Student: The target is a polymerase nucleotidyl transferase domain-containing protein from Pseudomonadota: MKPSLLLQSRKKEILAVFGKYPLICNPRVFGSVSRGDDTENSDIDLLVDAKTGTTLLDLGGLQEELQKLLGIKVDLLTPDDISAHFRDKVLTEAVAL

The starting design is a 70-residue minibinder: MKASEIQEQLKEIKKSLKTPDSETAKEILRVANYVLQKMRSKHFASPEAREQYQEIVELAEELVEEVKKQ

Backbone model:
Amino acid sequence: MKPSLLLQSRKKEILAVFGKYPLICNPRVFGSVSRGDDTENSDIDLLVDAKTGTTLLDLGGLQEELQKLLGIKVDLLTPDDISAHFRDKVLTEAVAL
Amino acid sequence: MKASEIQEQLKEIKKSLKTPDSETAKEILRVANYVLQKMRSKHFASPEAREQYQEIVELAEELVEEVKKQ
């Protein structure tokens, strides 16, 4: 199943997982999913905002839980993780979950 | 997360690596694997943080190796 279809069909479960992580908010998709050109082999690129106090354990736990839920590799990034050369493009193309 | 915050948190974890129990070891691997996966993402790469990025990769790999020795 394409990641774009999986995200649509499991949206409520995904948002419930995010609810466990109150300092991590504003989940958005970018990359091939947001452009509509994902394939069955595509990863899921997620963009989130991490409030002050967020730990690597929070982010790692969230990424692991989403990968288990979806059975697809999930790259969980914040705006600071994205190259400054591409950051504005990524932020513009990102679509809210 | 900024590169400096990632590096700081990995260094703090490394300081606490003395004899982790199995749950702590799993948490350390989760953190290290998250960092390593992020560094391999095609969207992750800041030219201005390139050298610090390499240091972060080495720290995360050291955490994995230290946990394996336990």

How does it sit?

Tutor: Every structure and effect here is computed, and none is confirmed by experiment. Binder I6, Q9 and L10 on helix 1, with V31, Y34 and V35 on helix 2, surround target L56. Further along helix 2, Q37 makes hydrogen bonds and K38 forms a salt bridge with target D81. The binder's N-terminus and its loop at H43 to A45 also touch the target. Each candidate is compared with the parent sequence, the best design so far.

Student: What does Q9M+Y34S+Q37H do?

Tutor: It is predicted to bind far worse. The original residues all hydrogen-bond to the target's backbone. The candidate cannot be placed reliably, and no single substitution can be blamed.

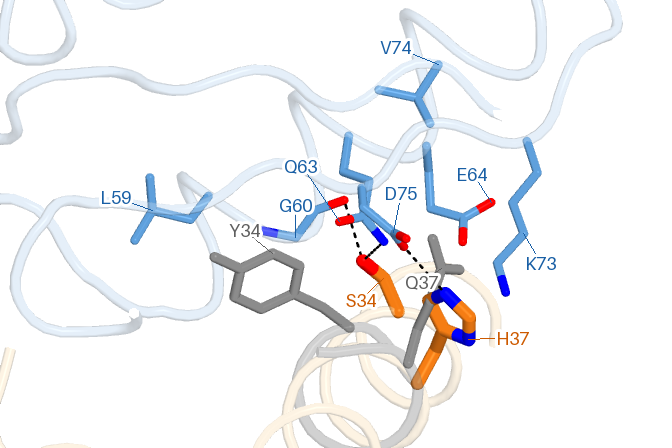
Q37H and Y34S near target Q63 and V74, with old side chains gray, new ones orange and target residues blue. These views use one predicted model apiece and draw its polar contacts as dashes; the text goes by what most predictions agree on, which may be fewer bonds.

Student: And Y34W alone?

Tutor: Predicted binding is reduced. Tryptophan keeps tyrosine's contacts with target L56, L59, G60 and Q63 and its hydrogen bond to the L76 backbone, and also reaches D81. Binder R30 leaves target G61, but the contacts offer no clear explanation.

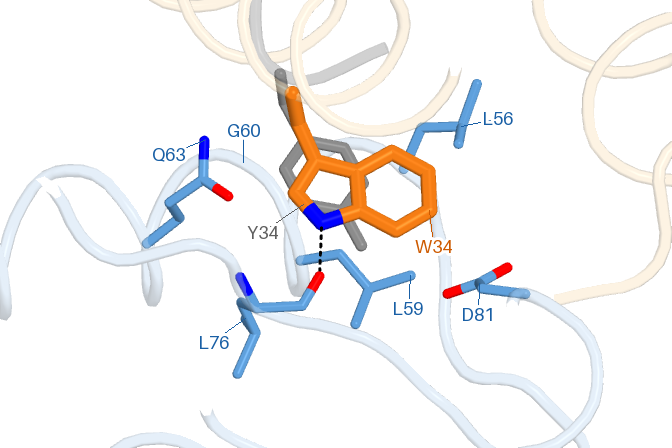
Y34W among target L56, L59, Q63 and L76.

Student: What about H43K, in the loop?

Tutor: Predicted binding is essentially unchanged. Lysine preserves the contacts with target F30 and S83, adding packing against L77 and a salt bridge to D45. An added charge pair need not bring a gain.

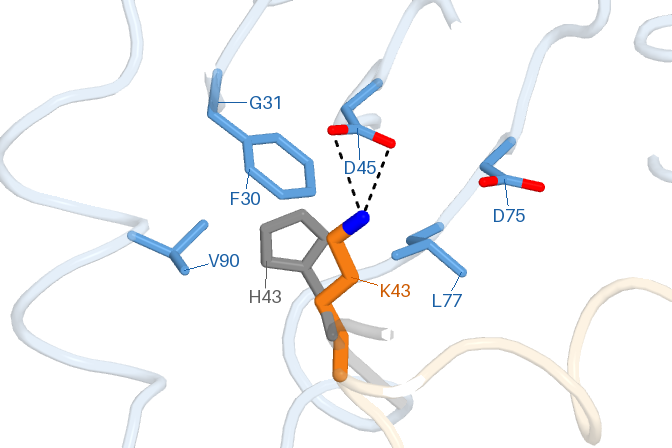
H43K beside target F30, D45 and L77.

Student: How does I6M fare?

Tutor: The predicted effect is neutral. Both hydrophobic side chains rest against target L56, so either seems to serve.

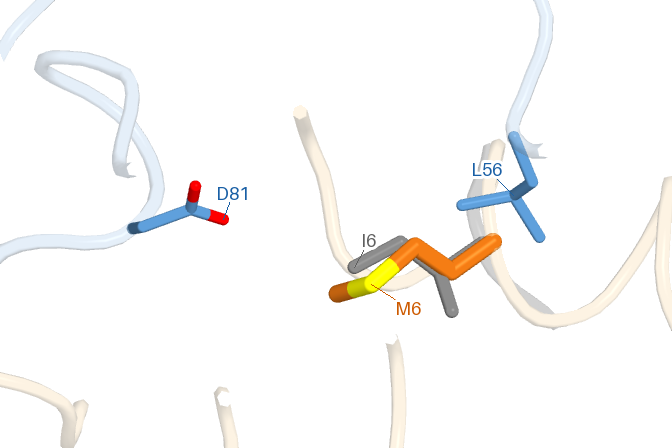
I6M with target L56 and D81.

Student: And V35L?

Tutor: The modelled interaction gets weaker. Valine sits against target L56, whereas leucine, though larger, only grazes it, and binder M1 loses its hydrogen bond to target D81. Leucine's shape may fit less well here.

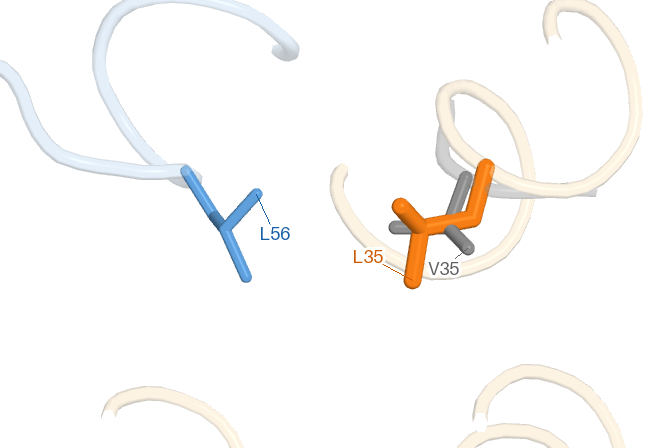
V35L next to target L56.

Student: What happens with Q9L?

Tutor: The predicted effect is negative. Glutamine hydrogen-bonds to the backbone of target T54 and L56, which leucine's side chain cannot do, although it still touches L56. Binder M1 also loses its hydrogen bonds, suggesting that Q9 helps position the N-terminus.

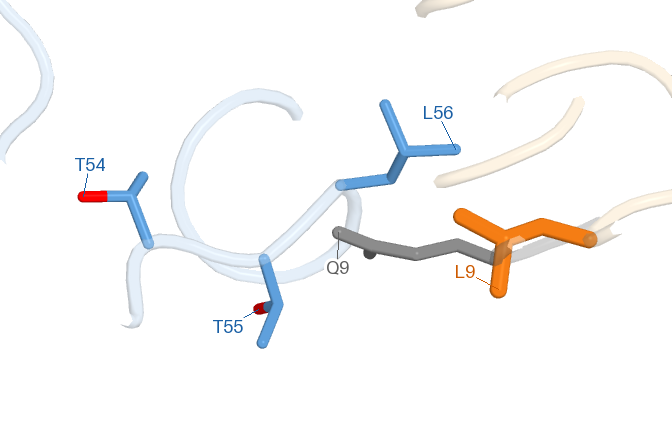
Q9L beside target T54, T55 and L56.

Student: And M1N+Q9M+E27T?

Tutor: The modelled interface deteriorates sharply. On helix 2, T27 still meets target L57, but binder positions 1 and 9 disengage, and L10 and V35 come off target L56. The combination appears to loosen the cluster around that leucine.

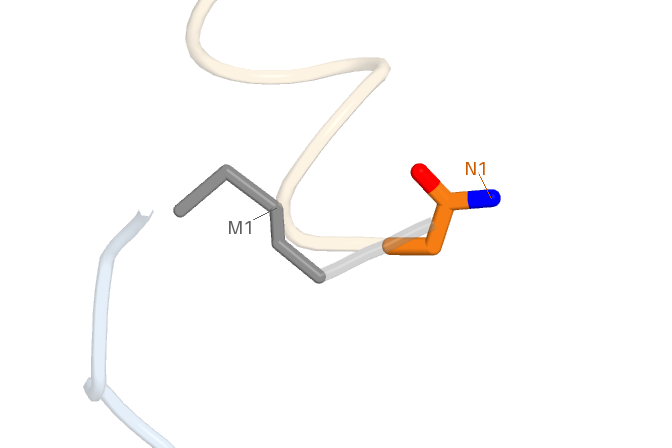
M1N, with the old binder laid onto the new pose and no target residue near enough to draw.

Student: What about V31K+A45K+P47V?

Tutor: Predicted binding is reduced. K31 still touches target L56 and L57, though it brings a charge to a hydrophobic patch. In the loop, K45 adds contacts with target D80 and D81, while position 47 stays clear. Binder M1 loses its hydrogen bonds and K2 leaves target D80. These costs may outweigh the gains, but the substitutions cannot be judged separately.

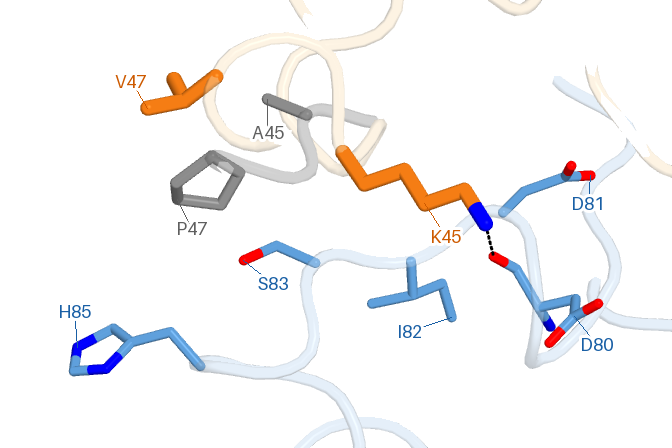
A45K and P47V with target D80, D81 and S83.

Student: What does M1N do by itself?

Tutor: It is predicted to bind worse. Methionine lies against target T55 and L56 while its backbone bonds to T78 and D81. Asparagine holds none of these, and binder I6 and Q9 lose contacts too. The hydrophobic side chain probably anchors this end.

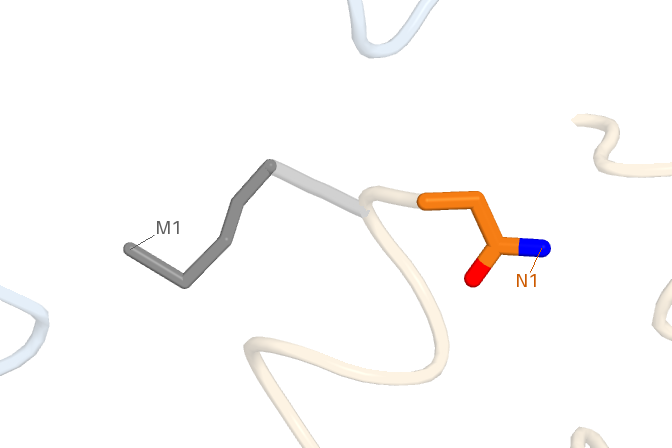
M1N, with the old binder superimposed on the new pose and no target residue within drawing range.

Student: And L17I+R30F+F44A?

Tutor: The modelled interaction stays about as strong. Position 17, on helix 1, lies outside the interface. On helix 2, phenylalanine still touches target E64 but gives up arginine's salt bridge to it and the contacts with G60 and G61. A44 only brushes target D81, where F44 rested. Neither binder R30 nor F44 appears essential.

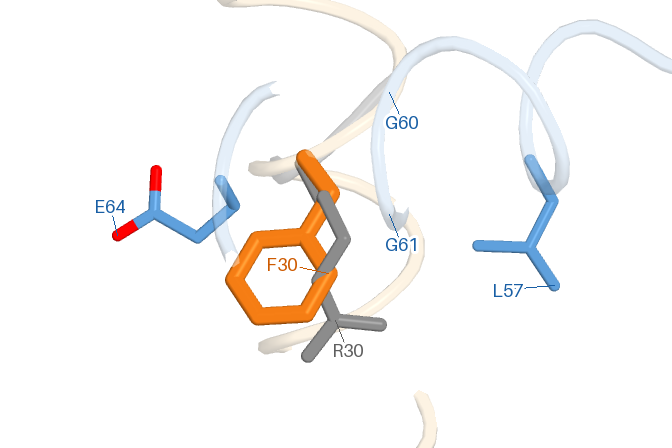
R30F near target G60, G61 and E64.

Student: How does E48W fare?

Tutor: The predicted effect is negative. Neither side chain at this loop position holds a contact with the target, so the cause may be indirect. Binder H43 and A45 gain contacts, but H43 loses its backbone bond to target S83, and M1 its bond to target D81.

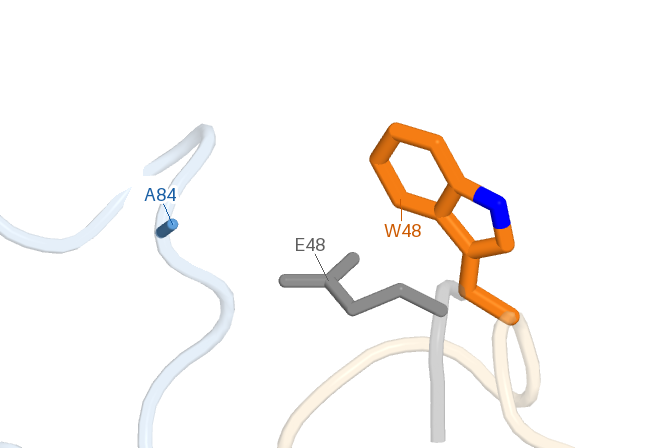
E48W with target A84.

Student: What about K38L?

Tutor: The modelled interface improves, and this becomes the parent sequence. Leucine lies against target L77 and D81 as lysine did, without the salt bridge. A hydrophobic side chain may suit L77 better, and the charge pair may not have repaid the cost of shedding water.

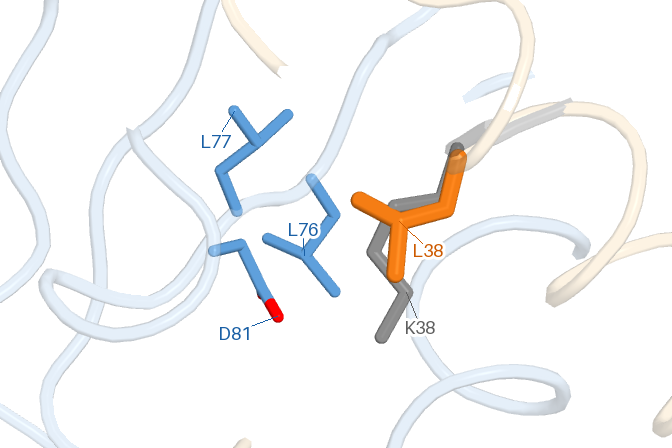
K38L beside target L76, L77 and D81.

Student: And V31L+Y34V+L38V?

Tutor: Predicted binding is greatly reduced. The parent's residues cover target L56, L57, L76 and L77, among others, but the candidate has no dependable placement to compare. Losing Y34's ring and hydrogen bond is a plausible cause, though not isolated here.

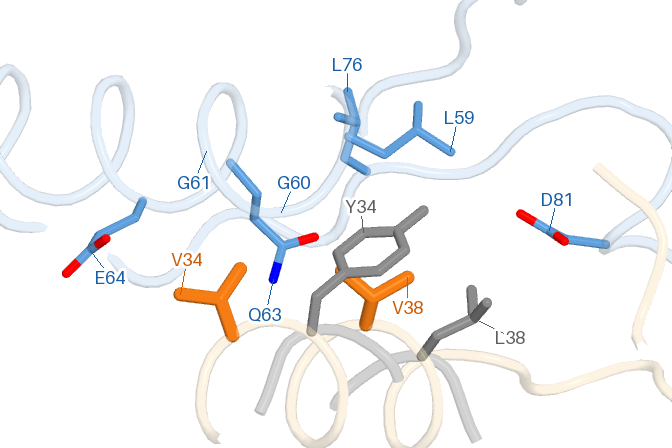
Y34V and L38V with target L59, Q63, L76 and D81.

Student: What happens with E27K+Y34K+A45P?

Tutor: The modelled interaction gets much weaker. K27 still meets target L57. K34 keeps the hydrogen bond to the target L76 backbone and adds one to Q63, but loses tyrosine's packing against L56 and L76. Proline, lacking a backbone NH, drops A45's bond to target S83, and binder L38 leaves target L77. Lost hydrophobic packing and an altered loop may both contribute.

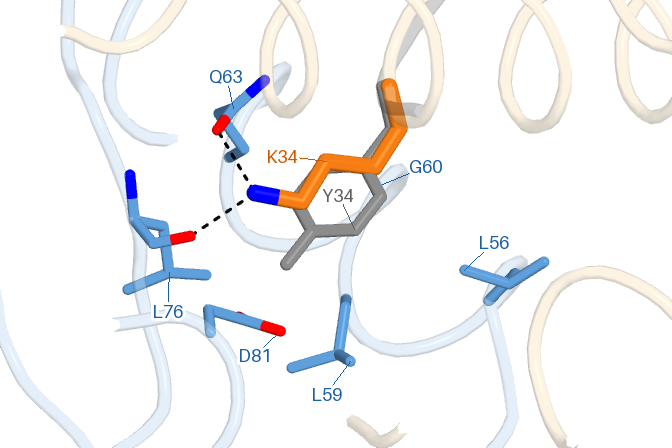
Y34K among target L56, L59, Q63 and L76.

Student: And V31A+Q37R+H43E?

Tutor: Predicted binding is about unchanged. Alanine still reaches target L56 and L57. Arginine keeps glutamine's hydrogen bonds to target Q67 and the V74 backbone and forms a salt bridge with D75, but loses the bond to Q63 and sits near positively charged K73. E43 lets go of target F30 and S83. Gains and losses may cancel.

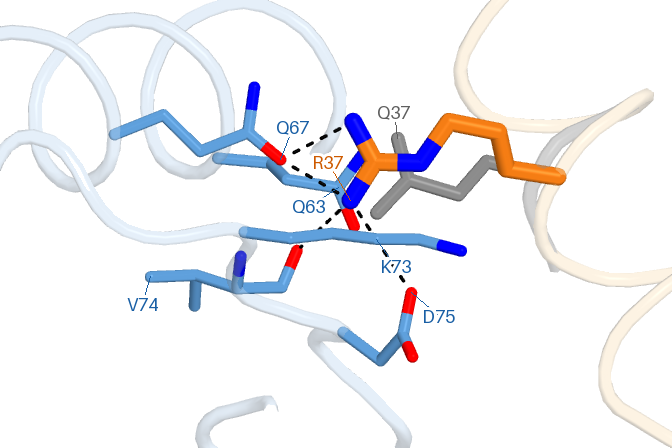
Q37R near target Q67, K73, V74 and D75.

Student: What about Q9S+V31D+Q37H?

Tutor: The predicted effect is strongly negative, and the binder's position is too uncertain to read new contacts. Both hydrogen-bonding glutamines are replaced, and a charge arrives where valine met target L56 and L57. Any of these could be costly.

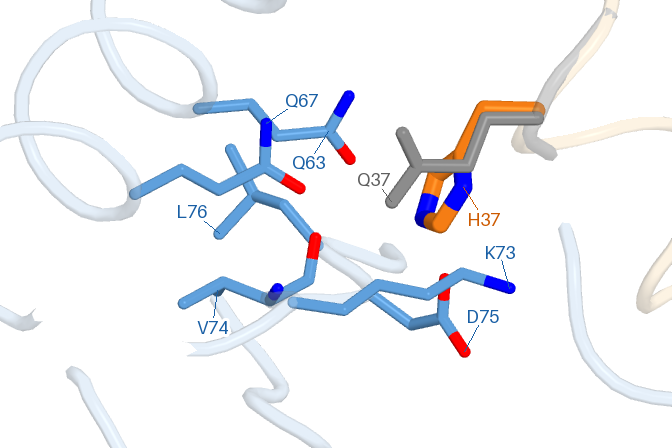
Q37H near target Q67, V74 and D75, with the candidate laid onto the earlier design's pose.

Student: How does I13Y+R30N+V31A fare?

Tutor: It is predicted to bind better and becomes the parent sequence. On helix 1, I13 made no lasting contact, whereas tyrosine reaches target L56 and L57, which A31 still touches. N30 stays against target G60 and E64 without the salt bridge. Tyrosine may extend the hydrophobic cover, with alanine making room, but the gain belongs to the three together.

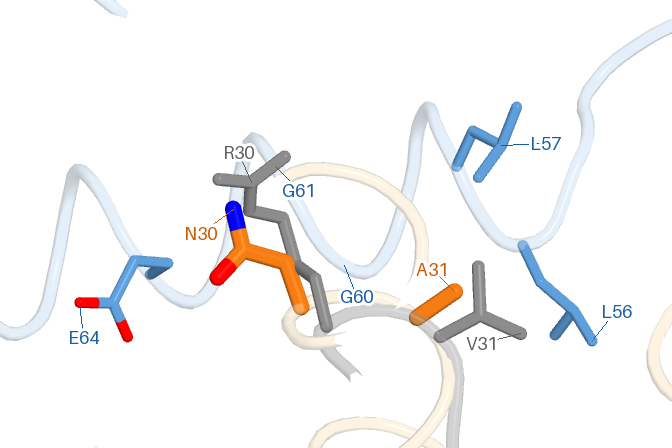
R30N and V31A with target L56, L57, G60 and E64.

Student: And E27R+Y34W+S41K?

Tutor: The predicted effect is neutral, so the parent sequence stays. R27 settles against target L57, which E27 only grazed. In the loop, K41 turns serine's faint contact into salt bridges with target D45 and D75. W34 keeps the bond to the target L76 backbone but trades packing against L76 for D81, and binder H43 and F44 lose contacts. Since Y34W alone was unfavorable earlier, the others may be compensating.

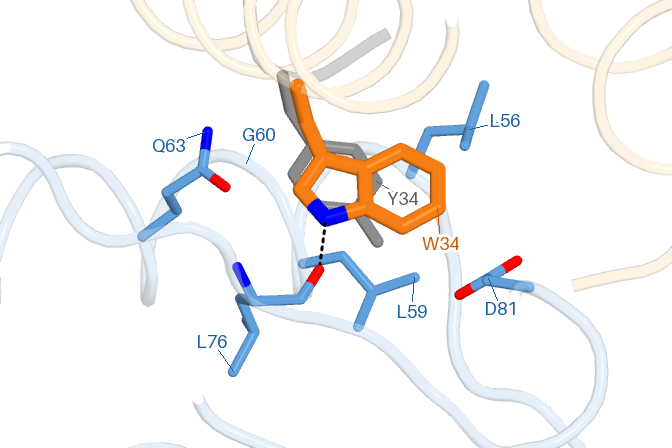
Y34W beside target L56, Q63, L76 and D81.

Student: Which design is best overall?

Tutor: The one carrying I13Y+R30N+V31A+K38L, which has a confidently modelled interface and is predicted to bind far better than the start: MKASEIQEQLKEYKKSLKTPDSETAKEILNAANYVLQLMRSKHFASPEAREQYQEIVELAEELVEEVKKQ

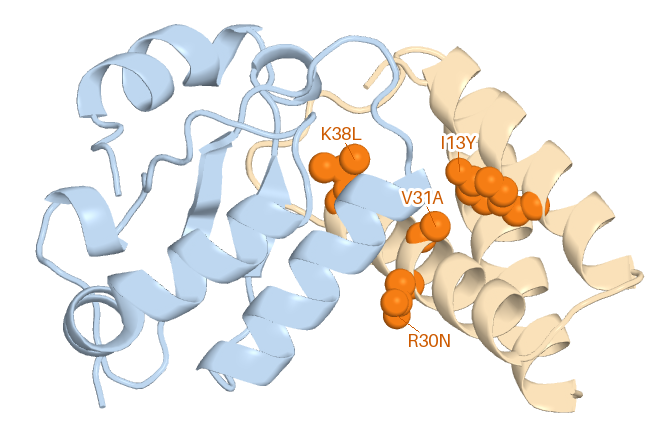
The final complex, with the target pale blue, the binder pale orange and the substituted side chains as orange spheres.

Student: So what does this target want from a binder?

Tutor: The predictions favor hydrophobic cover over target L56 and L57, supplied by binder M1, I6, L10 and V35, with Y13 alongside a small A31. Tyrosine is the preferred residue tried at binder position 34, combining packing with a hydrogen bond to the target backbone, and leucine is preferred to lysine at 38. Binder positions 9 and 37 seem to need polar side chains that reach the target backbone, as glutamine does, while 30, 43 and 44 appear more tolerant.

The predictions argue against N1, L9 and L35 in the binder and, from combined substitutions only, against a charge at 31 or losing the ring at 34. Candidates with added salt bridges show no predicted gain, while both improved ones give up a bridge, so well-fitted packing appears to matter more here than charge pairing.